# A nanobody against an HTH MarR-type domain protein

The target was an HTH MarR-type domain-containing protein from unclassified Candidatus Micrarchaeota, possibly one domain of it.

Target sequence: MDNLRPLLKLKACRSILALKDVTQEWYISKLAGQSEATYVFTTCLVRKLQNLGLVECKPKGRAKIVKLTEKGMSLANSLEDMVKLTKLSANP

Starting nanobody (VHH): QVQLQESGGGLVQPGGSLRLSCAASGSLSDYILVGWYRQPPGKQREWVATISVLGRLDYADSVKGRFAISRDNAKNTVYLQMNDLKPEDTAVYYCNALLLLEDSWGQGTQVTVSS

Predicted starting complex, target first:
Amino acid sequence: MDNLRPLLKLKACRSILALKDVTQEWYISKLAGQSEATYVFTTCLVRKLQNLGLVECKPKGRAKIVKLTEKGMSLANSLEDMVKLTKLSANP
Amino acid sequence: QVQLQESGGGLVQPGGSLRLSCAASGSLSDYILVGWYRQPPGKQREWVATISVLGRLDYADSVKGRFAISRDNAKNTVYLQMNDLKPEDTAVYYCNALLLLEDSWGQGTQVTVSS
């Protein structure tokens, strides 16, 4: 179980970063595909993010659309900054 | 989890200023976001401002230009300078430290802007 925590964090980061693209309608299965995660994992992740105030969910027809809150966007921007810094450090 | 303690709240006249402090029991440098939230009377808790681990500052539109968040890493403390206070700023102010999928909340400090 402890060996899965880095993978959980990676998939969480991928999901949060994917949600920055506001031109997409992020229903759960689409977010799962983009994040290379299962539907069940993504559903649980979205619930955790919602409880932390990082995302909100709105119904649209038969689907539930996931969007970042202002707090969530602040986190996503911070994660993006960290990723860019790491890529620059790894490339030279 | 870090323990957070807010201070600096109180009663102030409209147009006045207050500086809130959030002291942490440990290093805040491991946290991706540290920030301030507030719960006005009879309303839900709302985001006010955050400072990221890399120094990015973000503010709610309602407080931009009036509030300033800052951090003192040596003291493990985050501050909220609140200027030009208005009655609608009356709320309990909470500090939050977010790692990624876990957060910690302080107990809150009351800010009252009397008309």

The site was mostly helical, taking in target residues from Lys9 to Ile16, Leu45 to Leu54 and Glu70 to Leu85. Numbering is sequential along each chain and follows no antibody scheme.

All structures and outcomes were computed, not measured. Each mutant was made from the best nanobody so far, called the parent.

## CDR3 and CDR2

The first mutant had threonine in place of Asp103, a CDR3 residue that lay against target Leu52 and formed a salt bridge with target Lys71. It scored far below the parent. No reliable pose emerged, plausibly because neutral threonine could not keep the charge pair.

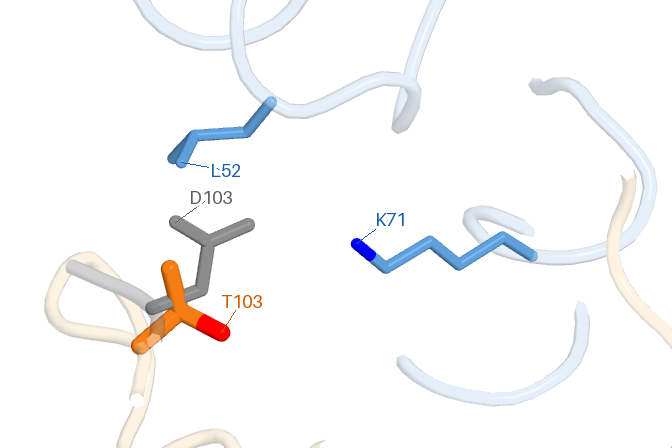
Threonine (orange) in place of Asp103 (gray), with target Leu52 and Lys71 (blue). Throughout, dashed lines are the polar contacts of just the one model drawn; the description keeps to bonds found in a majority of the models.

Isoleucine in place of Leu100, which touched target Lys9 and Cys13, came with tryptophan in place of Leu101, which touched target Ala12 and Leu45. The modelled interface deteriorated sharply, and the pose became uncertain. Either isoleucine's branching or tryptophan's bulk may have spoiled the fit.

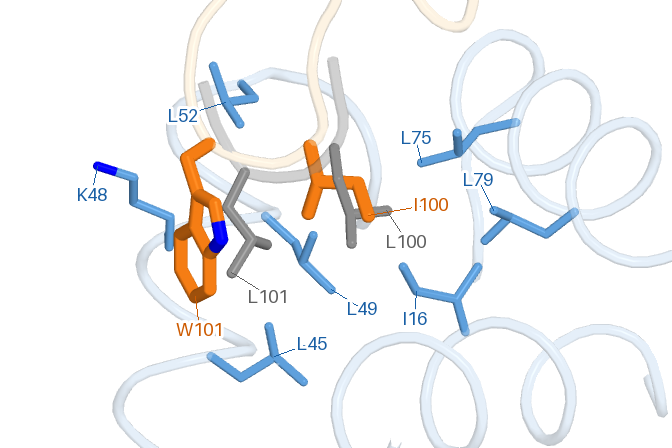
Ile100 and Trp101 replacing leucines, with target residues including Ile16, Leu45 and Leu79.

In CDR2, leucine was put in place of Ser52, which only grazed target Ser78. This was computed to be strongly unfavorable. The nanobody could not be placed with confidence, perhaps for lack of room beside the helix.

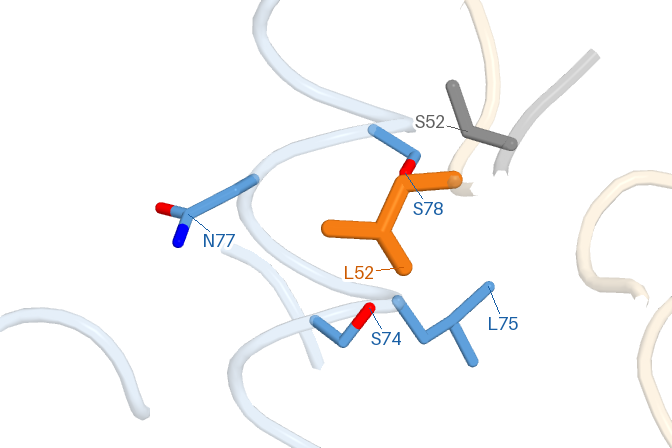
Leucine in place of Ser52, overlaid on the parent's pose, with target Ser74, Leu75, Asn77 and Ser78.

## CDR1 and the neighboring loops

Tyrosine went in place of Ile32, which rested on target Leu75. The mutant scored above the parent and succeeded it. Tyr32 kept that contact, reached target Leu79 and made a backbone hydrogen bond with target Ser78, while binder Ser52 and Val53 settled against target Ser78 and Met82, respectively. These gains apparently outweighed the loss of binder Tyr37's hydrogen bond to target Lys71 and some packing by binder Asp58 and Leu98.

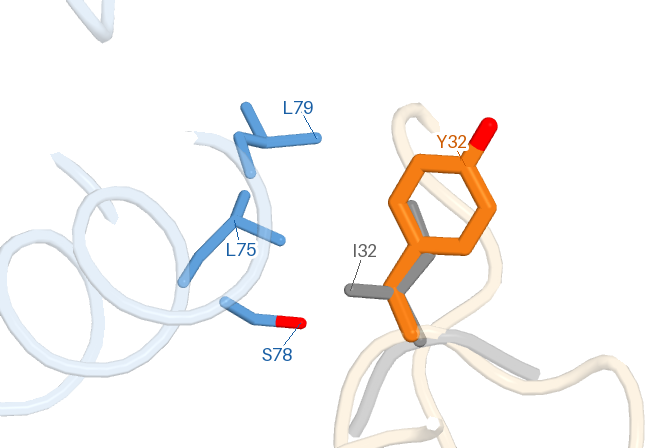
Tyrosine in place of Ile32, with target Leu75, Ser78 and Leu79.

Glycine in place of Ser52, now against target Ser78, was paired with arginine in place of Leu99, which had no lasting target contact. The modelled interface improved, and both replacements were carried forward. Gly52 only brushed the serine and Arg99 found no steady partner, but binder Val53 gained a backbone hydrogen bond to target Ser78, and binder Leu101 gained packing on target Leu45. Glycine may have let CDR2 sit closer, though neither replacement was tested alone.

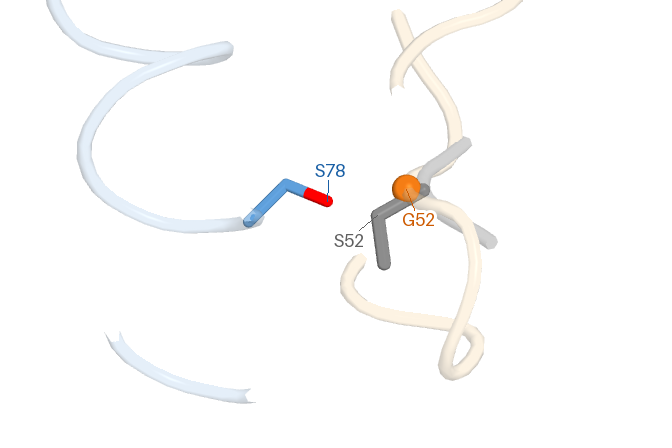
Glycine in place of Ser52, with target Ser78.

Next came tyrosine in place of Leu33, which lay on target Ser74 and Leu75, and phenylalanine in place of Leu100, by then touching target Lys9, Ala12, Cys13 and Leu79. The pair scored far below the parent and gave no dependable pose. One or both rings were probably too large for spaces that had suited leucine.

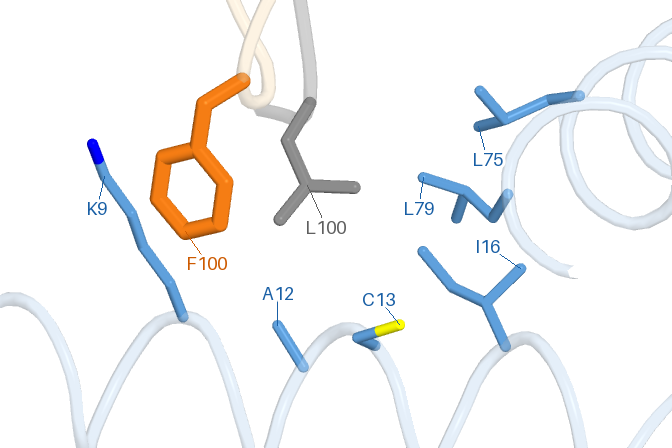
Phenylalanine in place of Leu100, with target residues including Lys9, Ala12, Cys13 and Leu79.

## CDR2 and the base of CDR3

One mutant combined tyrosine in place of Asp58, which hydrogen-bonded to target Ser74, with glutamine in place of Leu98, which contacted target Leu54 and Leu75. It was computed to be highly unfavorable. Tyr58 leaned on the serine, while Gln98 held no steady contact. Binder Thr50 lost its hydrogen bond, and binder Leu100 and Asp103 lost some packing. A polar amide facing leucines was a plausible cause, but its effect was not isolated.

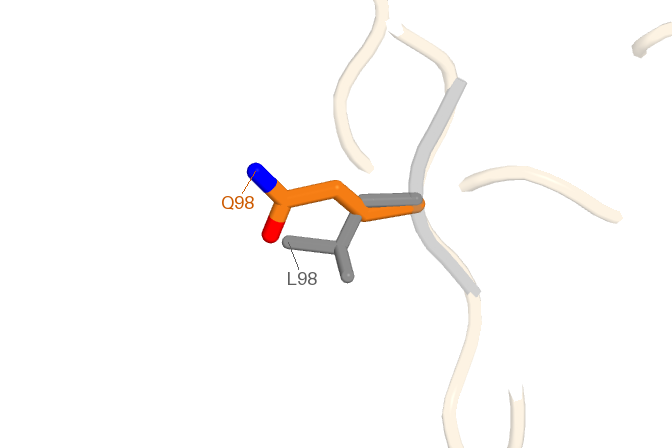
Glutamine in place of Leu98, with the parent overlaid on the mutant's pose.

Phenylalanine in place of binder Leu54, which sat against target Asp81, Met82 and Leu85, accompanied threonine in place of Asp58, the partner of target Ser74. The mutant scored below the parent. Phe54 kept the same neighbors, Thr58 hardly reached the serine, and binder Val53 came off target Met82. The ring may have displaced the valine, although threonine could also have contributed.

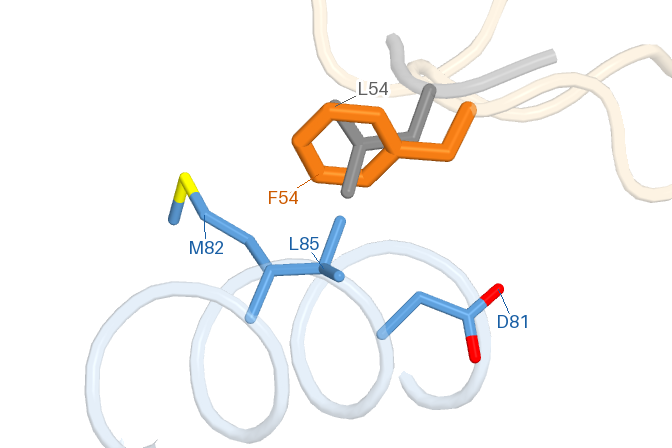
Phenylalanine in place of binder Leu54, with target Asp81, Met82 and Leu85.

Glutamate was tried in place of Leu98, opposite target Leu54 and Leu75. The modelled interface deteriorated greatly, leaving no trustworthy pose. Burying a charge against these hydrophobic residues was probably costly.

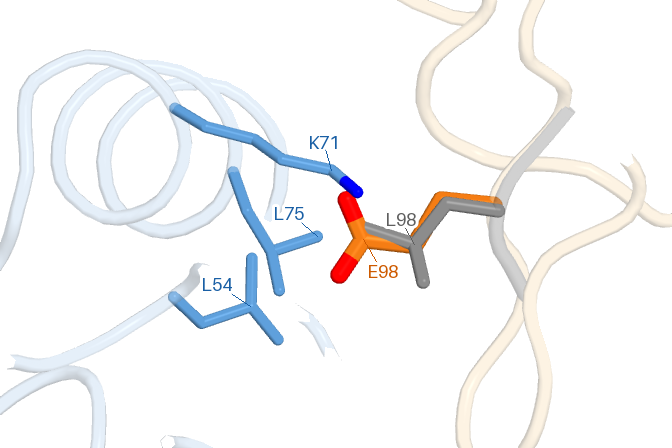
Glutamate in place of Leu98, overlaid on the parent's pose, with target Leu54, Lys71 and Leu75.

Tryptophan went in place of Val53, which touched target Met82 and made the backbone hydrogen bond to target Ser78. This scored far below the parent. No clear pose was found, suggesting that the indole did not fit so near the helix.

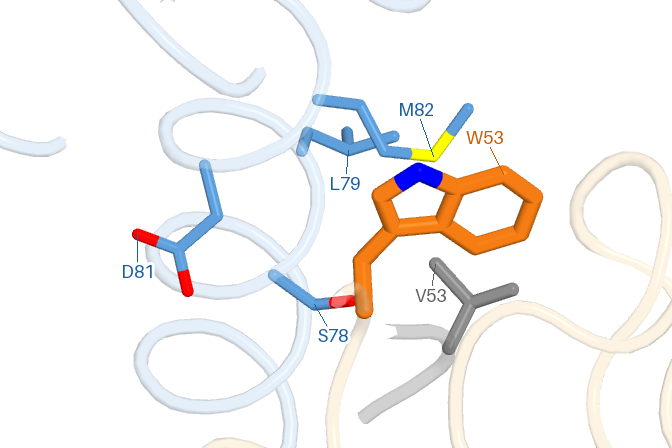
Tryptophan in place of Val53, overlaid on the parent's pose, with target Ser78, Leu79, Asp81 and Met82.

With arginine in place of Thr50, which hydrogen-bonded to target Ser74, the mutant scored about level with the parent and was not kept. Arg50 lay along target Lys71, while binder Tyr37 lost its contact with that lysine. The exchange seemed roughly even.

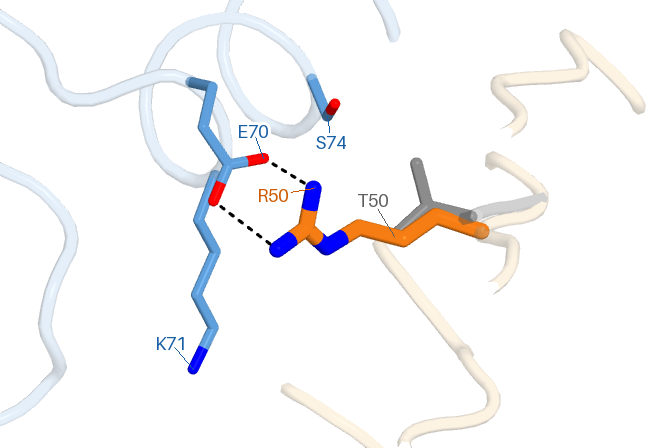
Arginine in place of Thr50, with target Glu70, Lys71 and Ser74.

## The tips of CDR3 and CDR2

Phenylalanine was put in place of Leu101, which then touched target Ala12, Leu45 and Lys48, with a backbone hydrogen bond to the last. The replacement was computed to be very unfavorable. The ring contacted target Leu45, Lys48, Leu49 and Leu52, but binder Tyr32 and Val53 lost their backbone bonds to target Ser78, and binder Leu100 left target Cys13. Accommodating the ring probably shifted the rest of the nanobody.

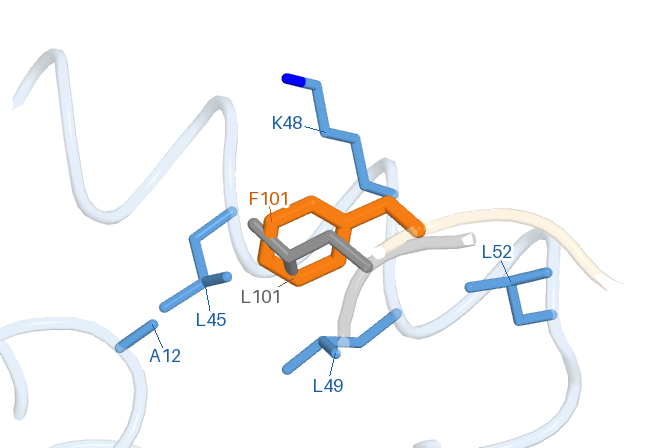
Phenylalanine in place of Leu101, with target Ala12, Leu45, Lys48, Leu49 and Leu52.

Proline in place of binder Leu54 came with serine in place of Arg56. The leucine had covered target Asp81, Met82 and Leu85, and the arginine had rested on target Asn77 and formed a salt bridge with target Asp81. The modelled interface deteriorated severely, with no reliable pose. Lost packing, a constrained backbone or the missing charge could each have been responsible.

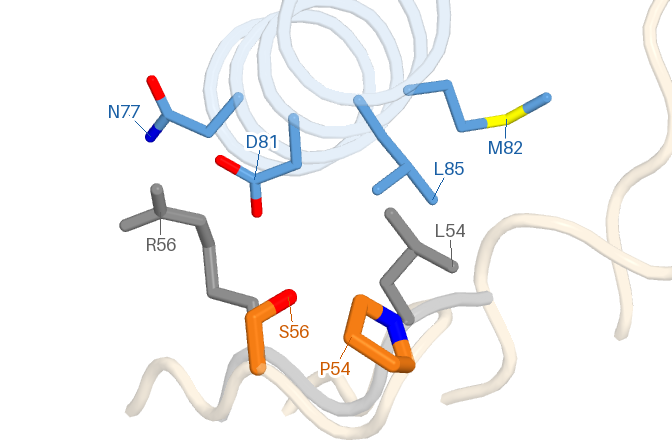
Proline and serine in place of binder Leu54 and Arg56, overlaid on the parent's pose, with target Asn77, Asp81, Met82 and Leu85.

Another mutant had only tyrosine in place of Arg56, the partner of target Asn77 and Asp81. It scored far below the parent. Tyr56 lay against target Ser74 and Asn77 and hydrogen-bonded to the latter, but the salt bridge was gone, as was binder Val53's backbone bond. Neutral contacts apparently could not stand in for the charge pair.

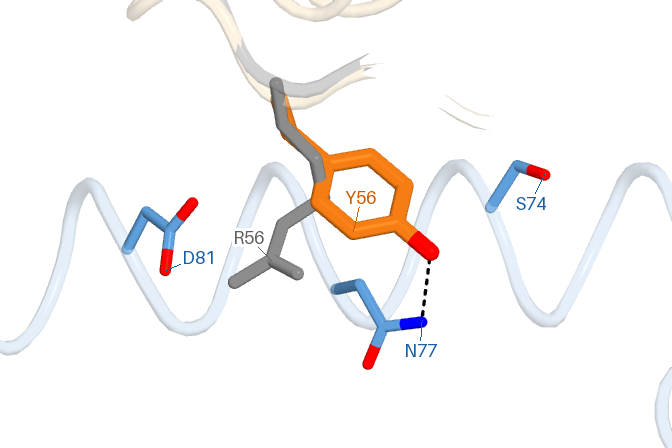
Tyrosine in place of Arg56, with target Ser74, Asn77 and Asp81.

Alanine in place of that same salt-bridging Arg56 was combined with leucine in place of Glu102, which just skimmed target Leu52. Together they were computed to be strongly unfavorable, and the pose was unresolved. This again fitted a need for arginine, though the share due to Leu102 was unknown.

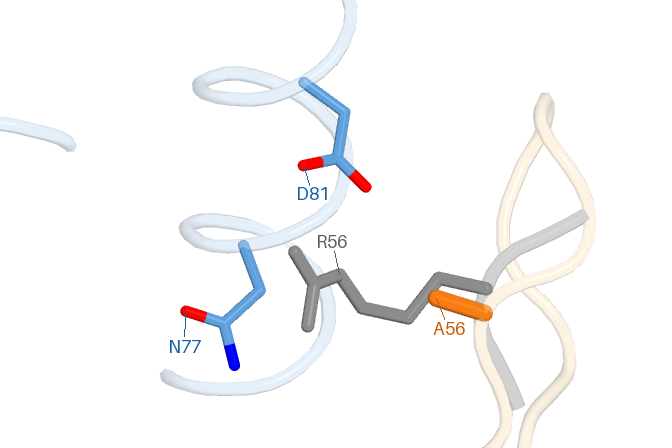
Alanine in place of Arg56, with target Asn77 and Asp81.

## Around target Ser74 and the leucine patch

Glycine went in place of Asp58, which still hydrogen-bonded to target Ser74. The modelled interface improved, and this mutant became the parent. Gly58 made no stable target contact, so the contacts did not explain the gain.

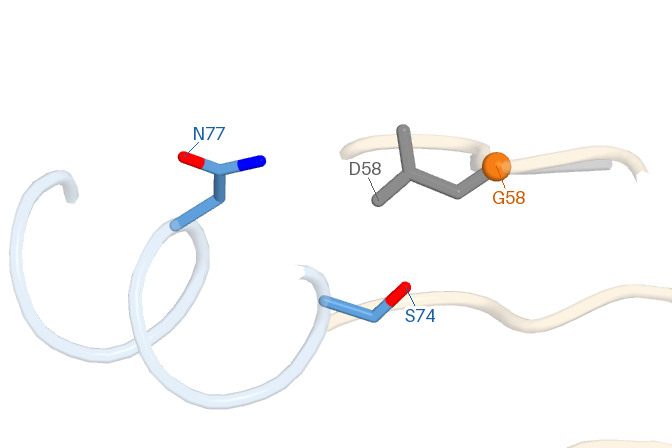
Glycine in place of Asp58, with target Ser74 and Asn77.

Tyrosine was tried in place of Leu98, which remained against target Leu54 and Leu75. The mutant scored far below the parent and could not be placed reliably. Taken with glutamine and glutamate, this suggested a space suited to a nonpolar side chain of moderate size.

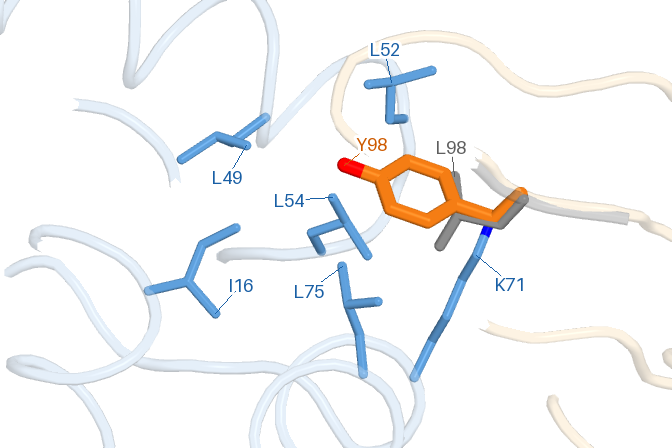
Tyrosine in place of Leu98, with target residues including Leu52, Leu54 and Leu75.

Arginine in place of Leu101, which in this parent touched target Leu45, was computed to be highly unfavorable. No convincing pose remained. Like the aromatic residues tried here, arginine may have been too large, and it also brought charge to a leucine-rich surface.

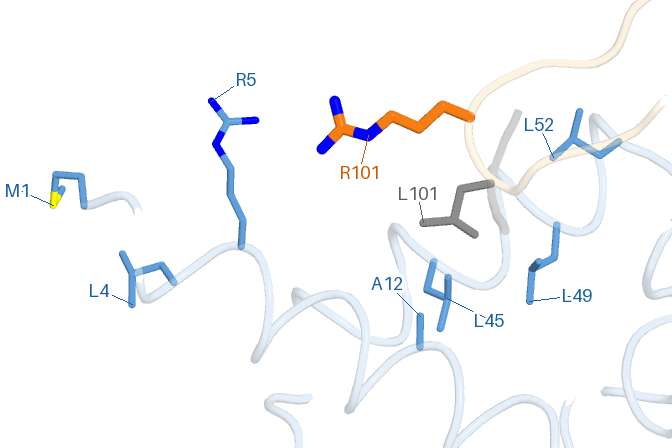
Arginine in place of Leu101, with target residues including Ala12, Leu45, Leu49 and Leu52.

Glutamate was put in place of Thr50, a hydrogen-bond partner of target Ser74. The modelled interface deteriorated. Glu50 kept the bond, but binder Leu33 came off target Leu75 and binder Trp47 off target Glu70. Since the long arginine had been tolerated, repulsion from target Glu70 seemed a likelier cause than size.

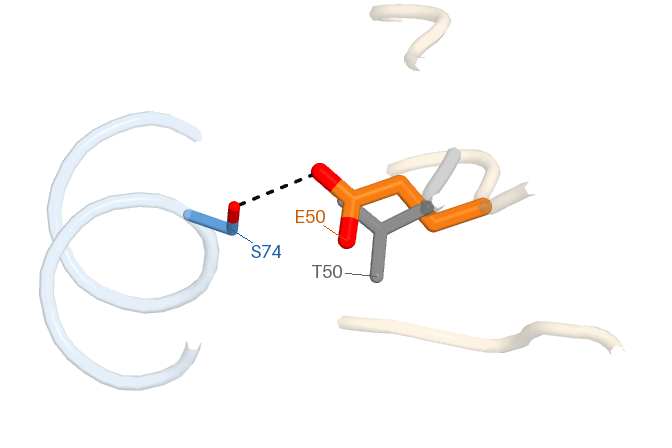
Glutamate in place of Thr50, with target Ser74.

## The whole interface

The best design carried Tyr32, Gly52, Gly58 and Arg99. It scored far above the starting nanobody, and its interface was predicted with confidence.

Final sequence: QVQLQESGGGLVQPGGSLRLSCAASGSLSDYYLVGWYRQPPGKQREWVATIGVLGRLGYADSVKGRFAISRDNAKNTVYLQMNDLKPEDTAVYYCNALRLLEDSWGQGTQVTVSS

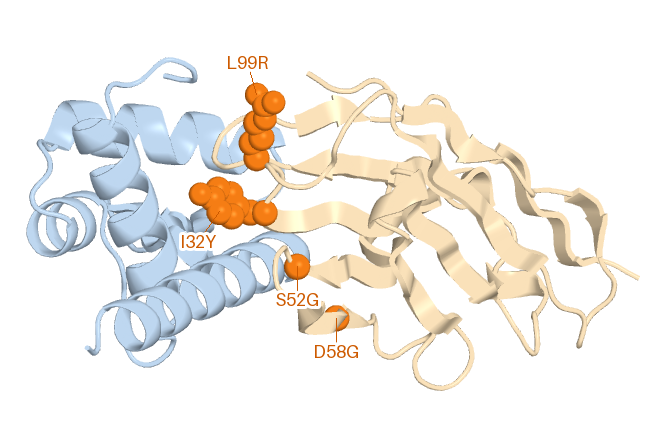
The final complex, with the target pale blue, the nanobody pale orange and side chains that differ from the start as orange spheres.

The predictions favored a hydrophobic core of modestly sized side chains: binder Leu33 and Leu98 on target Leu75, binder Leu100 by target Cys13 and Leu79, binder Leu101 on target Leu45, and binder Val53 and Leu54 on target Met82. Binder position 32 was the only one where a new ring was computed to help, with tyrosine spanning target Leu75, Leu79 and Met82.

Around that core, they favored backbone hydrogen bonds from binder residues 32 and 53 to target Ser78, and salt bridges from binder Arg56 to target Asp81 and from binder Asp103 to target Lys71. Glycine was preferred at binder position 58 and, together with Arg99, at 52. The binder changes to avoid, on these predictions, were removal of either salt bridge, polar side chains at 98, negative charge at 50, and added bulk at 52, 53 or 101, and possibly at 33, 54 and 100.